A histidine at the end of a helix lies at the heart of this site on the MPN domain-containing protein of teleost fish, flanked by charged residues, a second helix and an acidic loop. The binder is an antibody Fv.

Target sequence: MSEVELSCLAYVKMYLHASLFPRSSVNGLLLSSSLEEGSVCVTDCVPLLHSHLPLAMISQLALTQVDVWCSQTQQRIVGYYQANACLSNSSPTPVAFKMAEKIVEHYSNAVLLMIEGRKMSSGYRVPPIVVYEHKDSRWTLKDKHKIMLRQWEETRSIADQLLKSNDHTILVDFDSHLDDITKDWTNQKLNAKIMELASPANGNM

Starting design: VH: EVQLVQSGAEVKKPGESLRISCKGSGYTFTKYFISWVRQMPGKGLEWMGRIYPSNSKTNYSPSFQGHVTLSADKSISTAYLQWSSLKASDTAIYYCARLTPSLFEPMASWGQGTLVTVSS VL: DIQMTQSPSSLSASVGDRVTITCRASQSIFFGLNWYQQKPGKAPKLLIYAAYYLQSGVPSRFSGRLSGTDFTLTISSLQPEDFATYYCQQSESRPWTFGQGTKVEIK

Computed backbone of the complex, before any changes:
């Protein structure tokens, strides 16, 4: 019964994250500012790693810091995203399942989102993502009619604009924060820029 | 103000059934897990299980699976802990607690406890 | 199941003393540990979650630390109202499990 809705902000940040590290696997967390059950409304994301994805301790540190920040900002972790380094393979890896299993233990409607790297460069008439849901102790592909991306045409345009202007280099993932603790992994600067470009698509929250 | 108010103390005999209650107020009852915790006389705390009132999904500790039932009535914002057949070893104080939505699920709000005495 | 071993089981200290309570997990739980205080005849009260973070309204004299599978709760300057039993609880893997408790007595 649940639908999954992605905001412009969440999609653009995931897309820029994968684009910033095109030869690496990247991952991150999907957030919601709505605490209600039913449909999953992904309002933001936190880019995590572009290296060392299999390392459990780094992933647990990142999960912990994001979870605490969410508690302080009236948000919650509702899912996980990953883009594989191998562009022709968008299947979830053992790391992706392990991270998604952790989230679903605490939020039953958790989603596992895979970015389709091959489709990102092919004129993407549709959003280059697939979403898995957890049913009967298994991750199953969600019907794409149940996946809603807010104002797809405008969202795609904003993503293209930011790539063309090299503004995607503003994006900070948790990996980069570990190398330089002055970098803001919550991406308030990037978020503000995306929201400015997407004034009607930013949503009335 | 978040409050969890539990039903009063109970004195029972082995083999009898019992249902104790935990009424939540000051928050949206259906949005938070409720856990139940047992404290036997002079002993520590034991997690029994949890329930999500919106959809009645439960997780039980293996030690209590099959012995107790968790339920909720969301129309009156009340969670229940129920035994179909009490044992003398069920003598304890039982707490309900509301979980914070997070990966750490701390029990931030607690009921006052319900003393259940089961005499052989 | 993950076992939580608490030490000491009890201690006595004077007002103003620094008190440390240790909890060891039988396997890695990363940051998945909460600390509770329980006074006689009362429900437990959450003090610290995620190993480090103070719950709202908890005095700053309480702090948490971790090293591997060892977790500590420290009271930097013991106050008369800190007479209680303290419990750790892991939330990494169900079933959630508690340590056996540490009773703190004030002289």
């Amino acid at each position: 019964m649940s639908e999954v809705e992605l905001s412009c902000l969440a999609y653009v940040k995931m897309y820029l994250h994968a684009s910033l590290f095109p030869r690496s696997s990247v991952n991150g967390l999907l957030l919601s500012s709505s605490l209600e059950e039913g449909s999953v409304c992904v309002t933001d994301c936190v880019p995590l790693l572009h290296s060392h994805l299999p390392l459990a301790m780094i992933s647990q540190l990142a999960l912990t810091q994001v979870d605490v920040w969410c508690s302080q900002t009236q948000q919650r972790i509702v899912g996980y995203y990953q883009a594989n380094a191998c562009l022709s393979n968008s299947s979830p890896t053992p790391v992706a399942f392990k991270m998604a299993e952790k989230i679903v233990e605490h939020y039953s409607n958790a989603v596992l989102l895979m970015i389709e790297g091959r489709k990102m460069s092919s004129g993407y008439r549709v959003p280059p993502i697939v979403v898995y849901e957890h049913k009967d102790s298994r991750w199953t592909l969600k019907d794409k009619h149940k996946i809603m991306l807010r104002q797809w045409e405008e969202t795609r345009s904003i993503a293209d604009q930011l790539l063309k202007s090299n503004d995607h280099t503003i994006l900070v993932d948790f990996d980069s924060h570990l190398d330089d603790i002055t970098k803001d992994w919550t991406n308030q600067k990037l978020n503000a820029k995306i929201m400015e470009l997407a004034s009607p698509a930013n949503g009335n929250m | 103000e978040v409050q969890l108010v539990q039903s009063g103390a109970e004195v029972k005999k082995p083999g009898e059934s019992l249902r104790i209650s935990c009424k939540g107020s000051g928050y949206t009852f259906t949005k938070y897990f409720i856990s139940w915790v047992r404290q036997m006389p002079g002993k520590g705390l034991e997690w029994m299980g949890r329930i999500y009132p919106s959809n009645s999904k439960t997780n039980y500790s293996p030690s209590f699976q099959g012995h107790v039932t968790l339920s909720a009535d969301k129309s009156i914002s009340t969670a229940y802990l129920q035994w179909s057949s009490l044992k003398a070893s069920d003598t304890a104080i039982y707490y309900c607690a509301r979980l914070t939505p997070s990966l750490f699920e701390p029990m931030a709000s607690w009921g006052q406890g319900t003393l259940v005495t089961v005499s052989s | 199941d993950i076992q939580m071993t608490q030490s000491p089981s009890s201690l006595s200290a004077s007002v103003g003393d620094r008190v440390t309570i240790t909890c060891r997990a039988s396997q890695s739980i990363f940051f998945g540990l909460n600390w509770y205080q329980q006074k006689p005849g009362k429900a437990p009260k959450l003090l610290i979650y995620a190993a480090y973070y103070l719950q709202s309204g908890v005095p700053s004299r309480f702090s948490g630390r971790l090293s591997g599978t060892d977790f500590t709760l420290t009271i930097s300057s013991l106050q008369p109202e800190d007479f209680a039993t303290y419990y750790c609880q892991q939330s990494e893997s169900r079933p959630w499990t508690f340590g056996q408790g540490t009773k703190v007595e004030i002289k």

Antibody residues carry H: for the heavy chain or L: for the light chain, while target residues, such as that histidine, His106, have no prefix. Numbering runs sequentially along each chain. All structures and binding changes here come from computer prediction, and none was measured in the lab.

## Candidate 1: leucine in CDR-L3

What happens when L:Arg94Leu trades a positive charge for a hydrophobic side chain?

Result: Predicted affinity falls sharply. The arginine forms a salt bridge with Glu105, packs against it and hydrogen-bonds to its backbone. Leucine can make neither polar bond and finds no lasting contact, which probably explains the drop. Packing of H:Lys31 on Glu36 and of L:Trp96 on His106 also disappears.

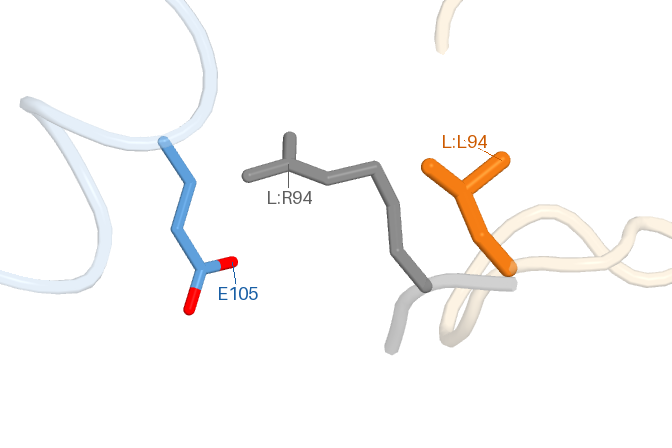
L:Arg94Leu beside Glu105, with the old side chain gray, the new one orange and the target blue. Only one of the repeated predictions is pictured each time, with dashes for its possible hydrogen bonds; the text follows the consensus of the predictions, so the two can differ.

## Candidate 2: leucine in CDR-L1

How does L:Phe30Leu fare, staying hydrophobic but giving up a ring?

Result: Predicted affinity is far lower. Phenylalanine lies against Met57 and Gln60, whereas leucine reaches only Gln60, suggesting that this helix needs a broad side chain. Farther away, H:Ser102 gains a hydrogen bond to Asp67, but His106 loses its bond to the H:Leu103 backbone and its contact with L:Trp96.

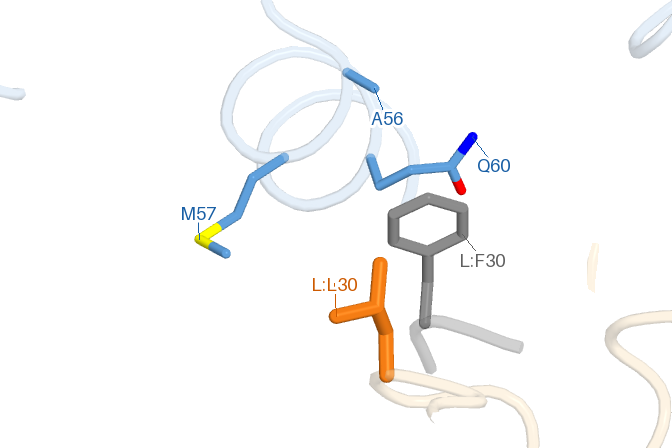
L:Phe30Leu with target Ala56, Met57 and Gln60.

## Candidate 3: polar residues in two loops

What follows when H:Pro101Glu + H:Leu103Asn + L:Phe31Thr makes CDR-H3 and CDR-L1 more polar?

Result: The combination is expected to reduce affinity greatly. In the running best, H:Pro101 rests on Arg76, H:Leu103 nestles among Leu63, Asp67, Ile77 and His106, and L:Phe31 covers Leu61 and Thr64. The mutant cannot be placed reliably on the target. Lost nonpolar packing is a plausible cause, though no single mutation can be blamed.

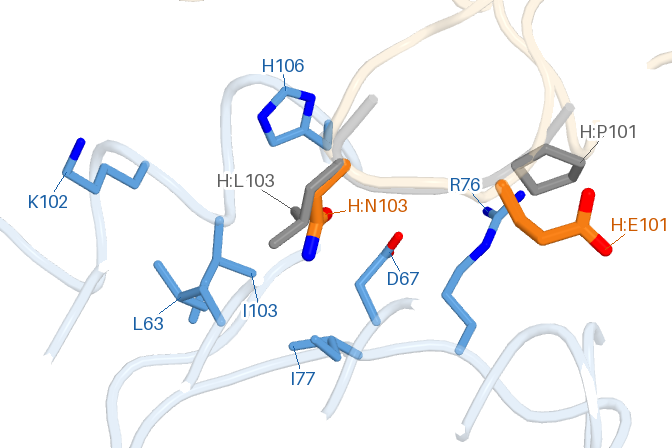
H:Pro101Glu and H:Leu103Asn amid target residues including Leu63, Asp67, Arg76 and His106.

## Candidate 4: both CDR3 loops

What does H:Pro101Gln + L:Arg94Leu do?

Result: Predicted affinity falls. Glutamine keeps proline's contact with Arg76, while leucine again gives up Glu105. The decline is milder than with L:Arg94Leu alone, so glutamine may compensate in part, perhaps through the hydrogen bonds that appear from H:Thr30 to Glu37 and from H:Ser102 to Asp67.

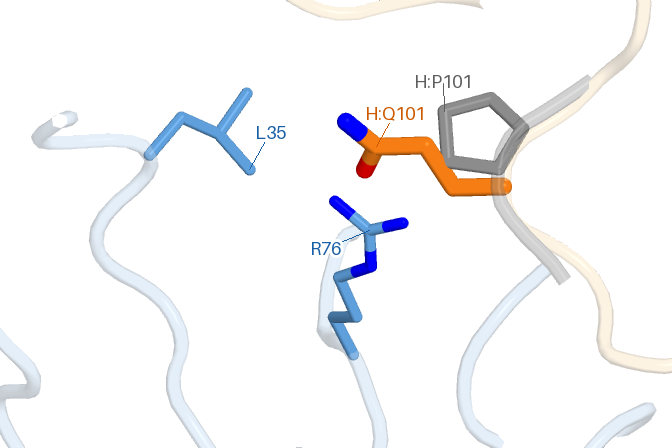
H:Pro101Gln near target Leu35 and Arg76.

## Candidate 5: arginine, methionine and aspartate

How does the design respond to H:Lys57Arg + H:Ser102Met + L:Ser93Asp, spread over CDR-H2, CDR-H3 and CDR-L3?

Result: Predicted affinity is about the same, and the starting design remains the running best. Both old heavy-chain residues only graze the target. Now H:Arg57 hydrogen-bonds to the Glu105 backbone, and H:Met102 lies along Asp67, Val68 and Ser71. L:Asp93, like the serine, has no stable partner, and L:Trp96 leaves His106. Added contacts do not guarantee a gain.

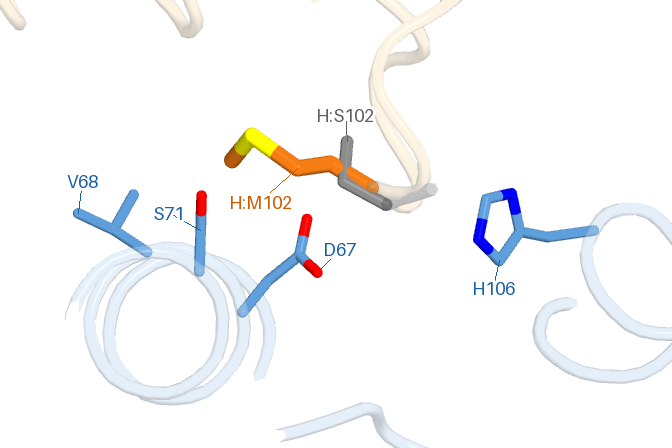
H:Ser102Met with target Asp67, Val68, Ser71 and His106.

## Candidate 6: tyrosine in CDR-H2

What if H:Arg50Tyr puts a neutral aromatic ring in place of a charge?

Result: Predicted affinity falls steeply, and no dependable model of the complex emerges. The arginine donates a hydrogen bond to the Glu105 backbone. Carbonyls near the end of a helix often lack partners and suit a long, positive donor, a role the stiffer tyrosine probably cannot fill.

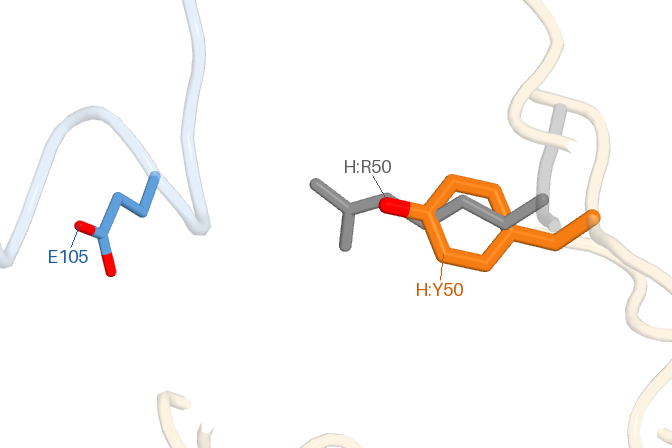
H:Arg50Tyr next to target Glu105.

## Candidate 7: arginine, methionine and glutamine

What comes of H:Lys57Arg + H:Ser102Met + H:Glu105Gln, which revisits two mutations and removes a negative charge from CDR-H3?

Result: Predicted affinity rises, making this the running best. H:Arg57 hydrogen-bonds to the Val104 backbone, and H:Met102 again covers Asp67, Val68 and Ser71. H:Gln105 stays against His106 without the glutamate's hydrogen bond, and H:Arg50 gains a salt bridge to the target's Glu105.

Comparison with candidate 5 points to H:Glu105Gln, which may ease repulsion from the target's glutamate. That candidate also carries L:Ser93Asp, however, so the effect is not cleanly isolated.

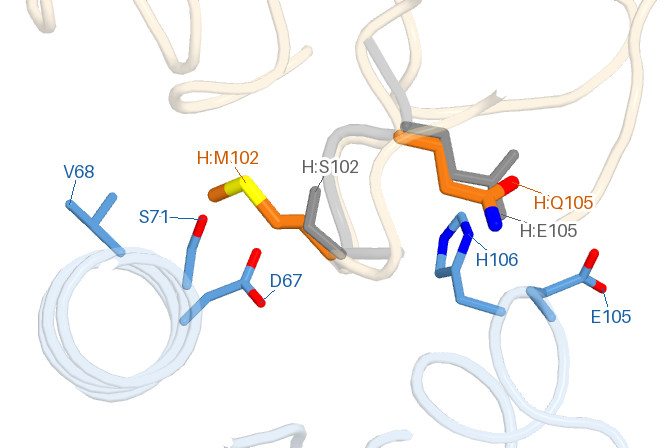
H:Ser102Met and H:Glu105Gln with target Asp67, Val68, Ser71, Glu105 and His106.

## Candidate 8: glycine, arginine and valine

How does H:Ser54Gly + H:Leu103Arg + L:Phe31Val fare, trimming two side chains and adding a charge to CDR-H3?

Result: Predicted affinity is lower. Glycine loses serine's hydrogen bond to Glu37, and valine merely brushes Thr64 where phenylalanine spans Gln60, Leu61 and Thr64. H:Arg103 bonds to Gln60 but leaves Leu63 and approaches the similarly charged Lys102. Any of these losses could outweigh the new bonds, including those H:Lys31 makes with Glu36 and Arg76.

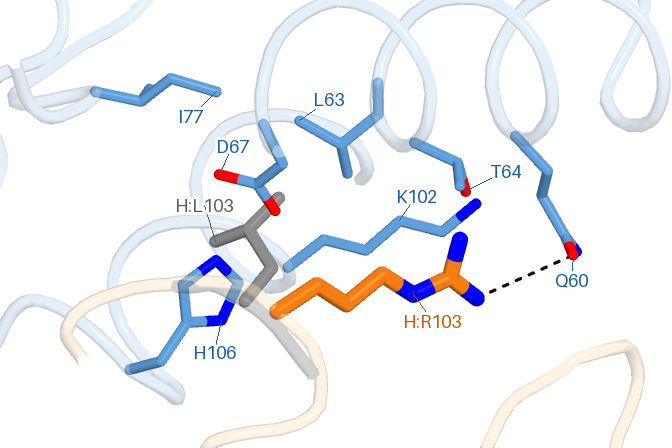
H:Leu103Arg among target residues including Gln60, Leu63, Lys102 and His106.

## Candidate 9: moving a positive charge

What happens when H:Arg50Ala + H:Gln105Lys takes a charge from CDR-H2 and places one in CDR-H3?

Result: This pair is expected to reduce affinity severely. Alanine forfeits both the salt bridge and the backbone hydrogen bond with Glu105. Lysine only skims Glu105 and His106, so it apparently cannot stand in for the arginine. H:Arg57 also lets go of Val104. The outcome agrees with candidate 6, although both mutations may contribute here.

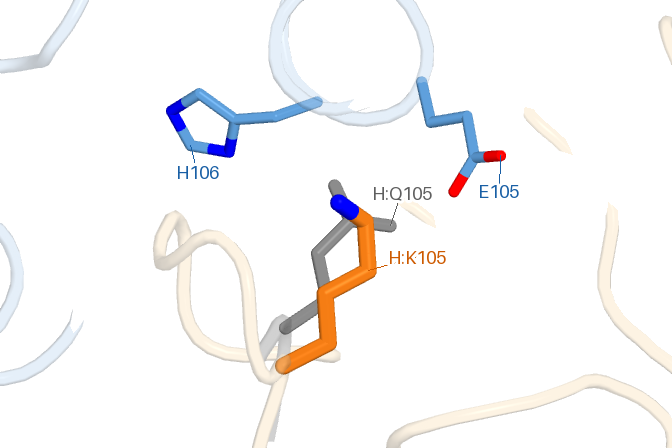
H:Gln105Lys beside target Glu105 and His106.

## Candidate 10: an isomer and a methyl group

What is the effect of H:Leu103Ile + L:Gly32Ala, in CDR-H3 and CDR-L1?

Result: Predicted affinity is higher, and both mutations join the running best. Isoleucine keeps leucine's contacts with Leu63, Asp67 and His106 and adds Ile77, while the neighboring H:Phe104 backbone gains a hydrogen bond to Asp67. L:Ala32, like the glycine, makes no consistent contact. Isoleucine may fit this partly hydrophobic pocket better, or alanine may stiffen its loop; the two cannot be separated.

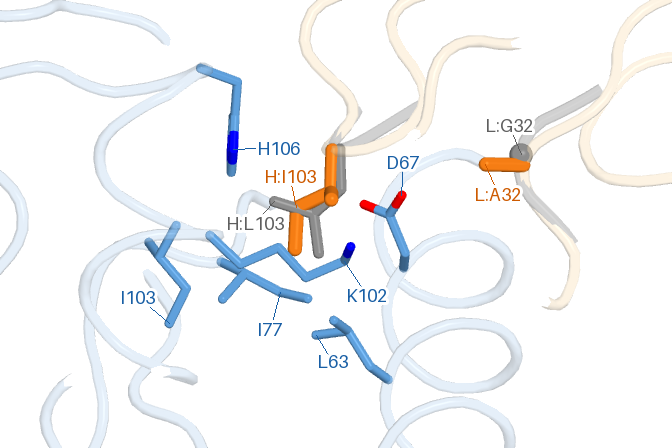
H:Leu103Ile and L:Gly32Ala with target residues including Leu63, Asp67, Ile77 and His106.

## Candidate 11: longer polar side chains

Where does H:Lys31Arg + H:Pro101Gln, in CDR-H1 and CDR-H3, take the design?

Result: Predicted affinity hardly moves, so neither mutation is kept. Arginine retains lysine's packing on Leu35, bonds to its backbone and reaches Glu36. Glutamine settles against Arg76, which proline scarcely meets, and His106 gains hydrogen bonds from CDR-H3. The contacts do not explain why these additions bring no benefit.

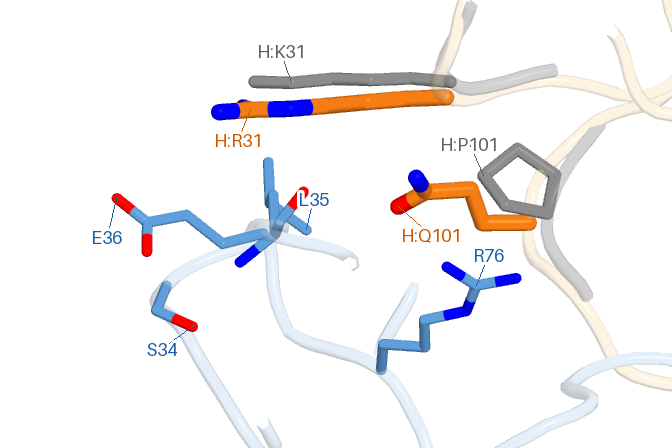
H:Lys31Arg and H:Pro101Gln near target Ser34, Leu35, Glu36 and Arg76.

## Candidate 12: two light-chain rings

What if L:Phe31Asn + L:Tyr53Leu replaces aromatic residues in CDR-L1 and CDR-L2?

Result: Predicted affinity falls. Asparagine hydrogen-bonds to Gln60 and Thr64 but abandons phenylalanine's hydrophobic partners, Met57 and Leu61. Leucine makes only glancing contact with Val68, on which tyrosine rests. Some heavy-chain contacts go too, including H:Ile103 with Ile77. The new polar bonds seem a poor exchange for the packing of two rings.

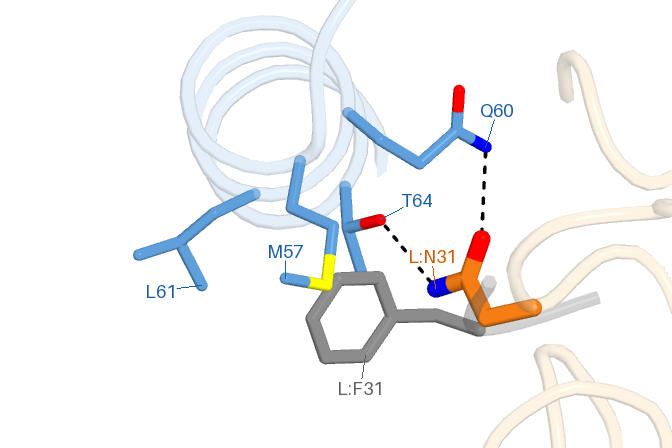
L:Phe31Asn with target Met57, Gln60, Leu61 and Thr64.

## Candidate 13: isoleucine in CDR-L1

How does the branched side chain of L:Phe30Ile perform?

Result: It is expected to reduce affinity. Isoleucine holds Met57 and Gln60 but misses Ala56, and the adjacent L:Phe31 loses Met57. Together with candidate 2, this suggests that the ring covers the helix in a way that smaller aliphatic residues cannot match.

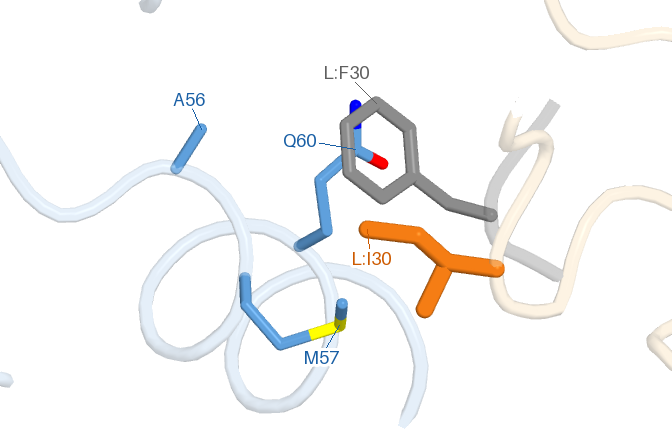
L:Phe30Ile alongside target Ala56, Met57 and Gln60.

## Candidate 14: histidine in CDR-H2

What does a smaller, more polar ring do in H:Tyr52His?

Result: The mutation is expected to enhance affinity and enters the running best. Histidine lies against Glu37 just as tyrosine does. Around it, H:Ser54 now packs against Glu37, and H:Tyr32 and H:Pro101 meet Leu35, although H:Ile103 loses Ile77. The smaller ring may let the heavy chain settle closer to this acidic loop.

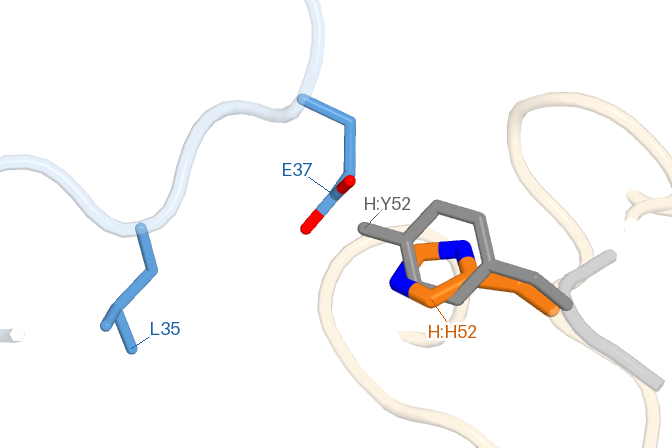
H:Tyr52His with target Leu35 and Glu37.

## Candidate 15: CDR-L3 in a new setting

How does L:Arg94Leu behave in the current running best?

Result: Predicted affinity is again lower, though less dramatically than in candidate 1. Leucine gives up the packing and salt bridge with Glu105, and H:Arg50 loses its own salt bridge to that residue. The two arginines appear to hold the glutamate together.

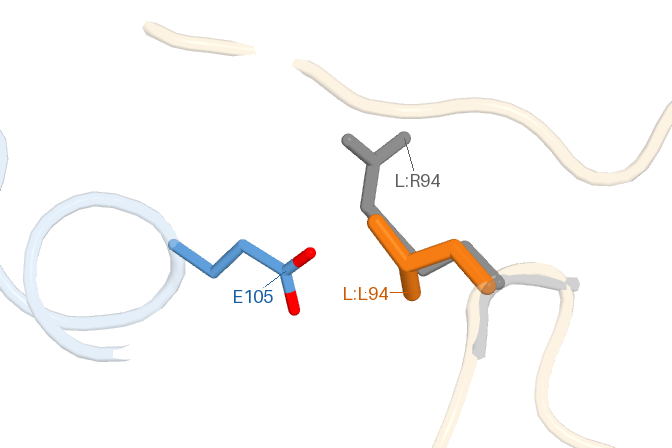
L:Arg94Leu next to target Glu105.

## Candidate 16: tryptophan, glutamine and isoleucine

What results from H:Phe33Trp + H:Pro101Gln + L:Phe31Ile, across CDR-H1, CDR-H3 and CDR-L1?

Result: Predicted affinity falls. Tryptophan stays on His106 and adds a hydrogen bond to its backbone, while glutamine exchanges proline's Leu35 contact for Arg76. Isoleucine keeps only Thr64 of phenylalanine's partners. The salt bridges from H:Lys31 to Glu36 and H:Arg50 to Glu105 also break, so the cause may be shared.

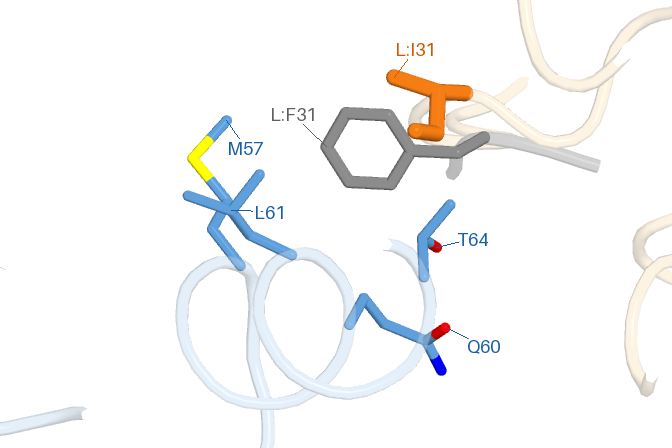
L:Phe31Ile with target Met57, Gln60, Leu61 and Thr64.

## Candidate 17: the second CDR-L1 phenylalanine

What does L:Phe31Leu do by itself?

Result: Predicted affinity is lower. Leucine touches Thr64 but no longer Met57, Gln60 or Leu61, and L:Phe30 slips off Ala56. This single mutation supports what the combinations suggest: the position seems to need the breadth of a ring as well as hydrophobic character.

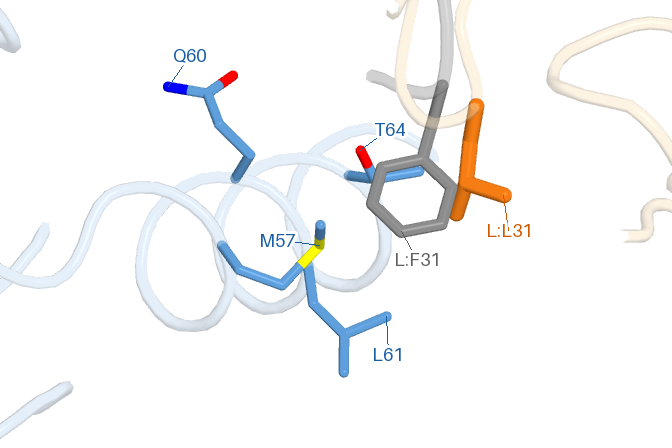
L:Phe31Leu beside target Met57, Gln60, Leu61 and Thor64.

## The final design and what the target favors

The best design is candidate 14, whose predicted affinity is far higher than that of the start and whose interface is modelled with confidence. It carries H:Tyr52His + H:Lys57Arg + H:Ser102Met + H:Leu103Ile + H:Glu105Gln + L:Gly32Ala.

Final sequence: VH: EVQLVQSGAEVKKPGESLRISCKGSGYTFTKYFISWVRQMPGKGLEWMGRIHPSNSRTNYSPSFQGHVTLSADKSISTAYLQWSSLKASDTAIYYCARLTPMIFQPMASWGQGTLVTVSS VL: DIQMTQSPSSLSASVGDRVTITCRASQSIFFALNWYQQKPGKAPKLLIYAAYYLQSGVPSRFSGRLSGTDFTLTISSLQPEDFATYYCQQSESRPWTFGQGTKVEIK

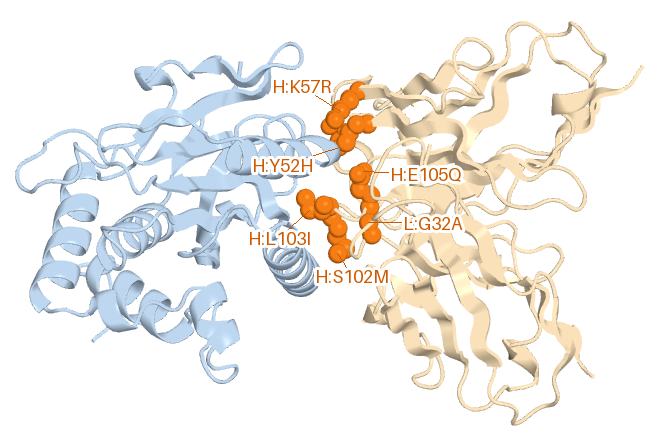
The whole final complex, with the target pale blue, the binder pale orange and the side chains that differ from the start as orange spheres.

Around the target's Glu105, the predictions favor positive hydrogen-bond donors. H:Arg50 and L:Arg94 pair with its side chain, and H:Arg57 bonds to the nearby backbone. Beside His106, neutral H:Gln105 is preferred, though only tested in combination.

Along the helix running from Ala56 to Ser71, they favor broad nonpolar surfaces. L:Phe30 and L:Phe31 cover one end and H:Met102 the other, while H:Ile103 fits between Leu63 and His106 and the CDR-H3 backbone bonds to Asp67. The evidence for the two rings comes from single mutations, whereas methionine and isoleucine arrive with other changes. At the acidic loop, compact H:His52 is preferred to tyrosine.

The predictions argue against removing H:Arg50 or L:Arg94, against shrinking either CDR-L1 phenylalanine and, less directly, against a polar or charged replacement for H:Ile103. In these candidates, extra hydrogen bonds elsewhere do not make up for such losses.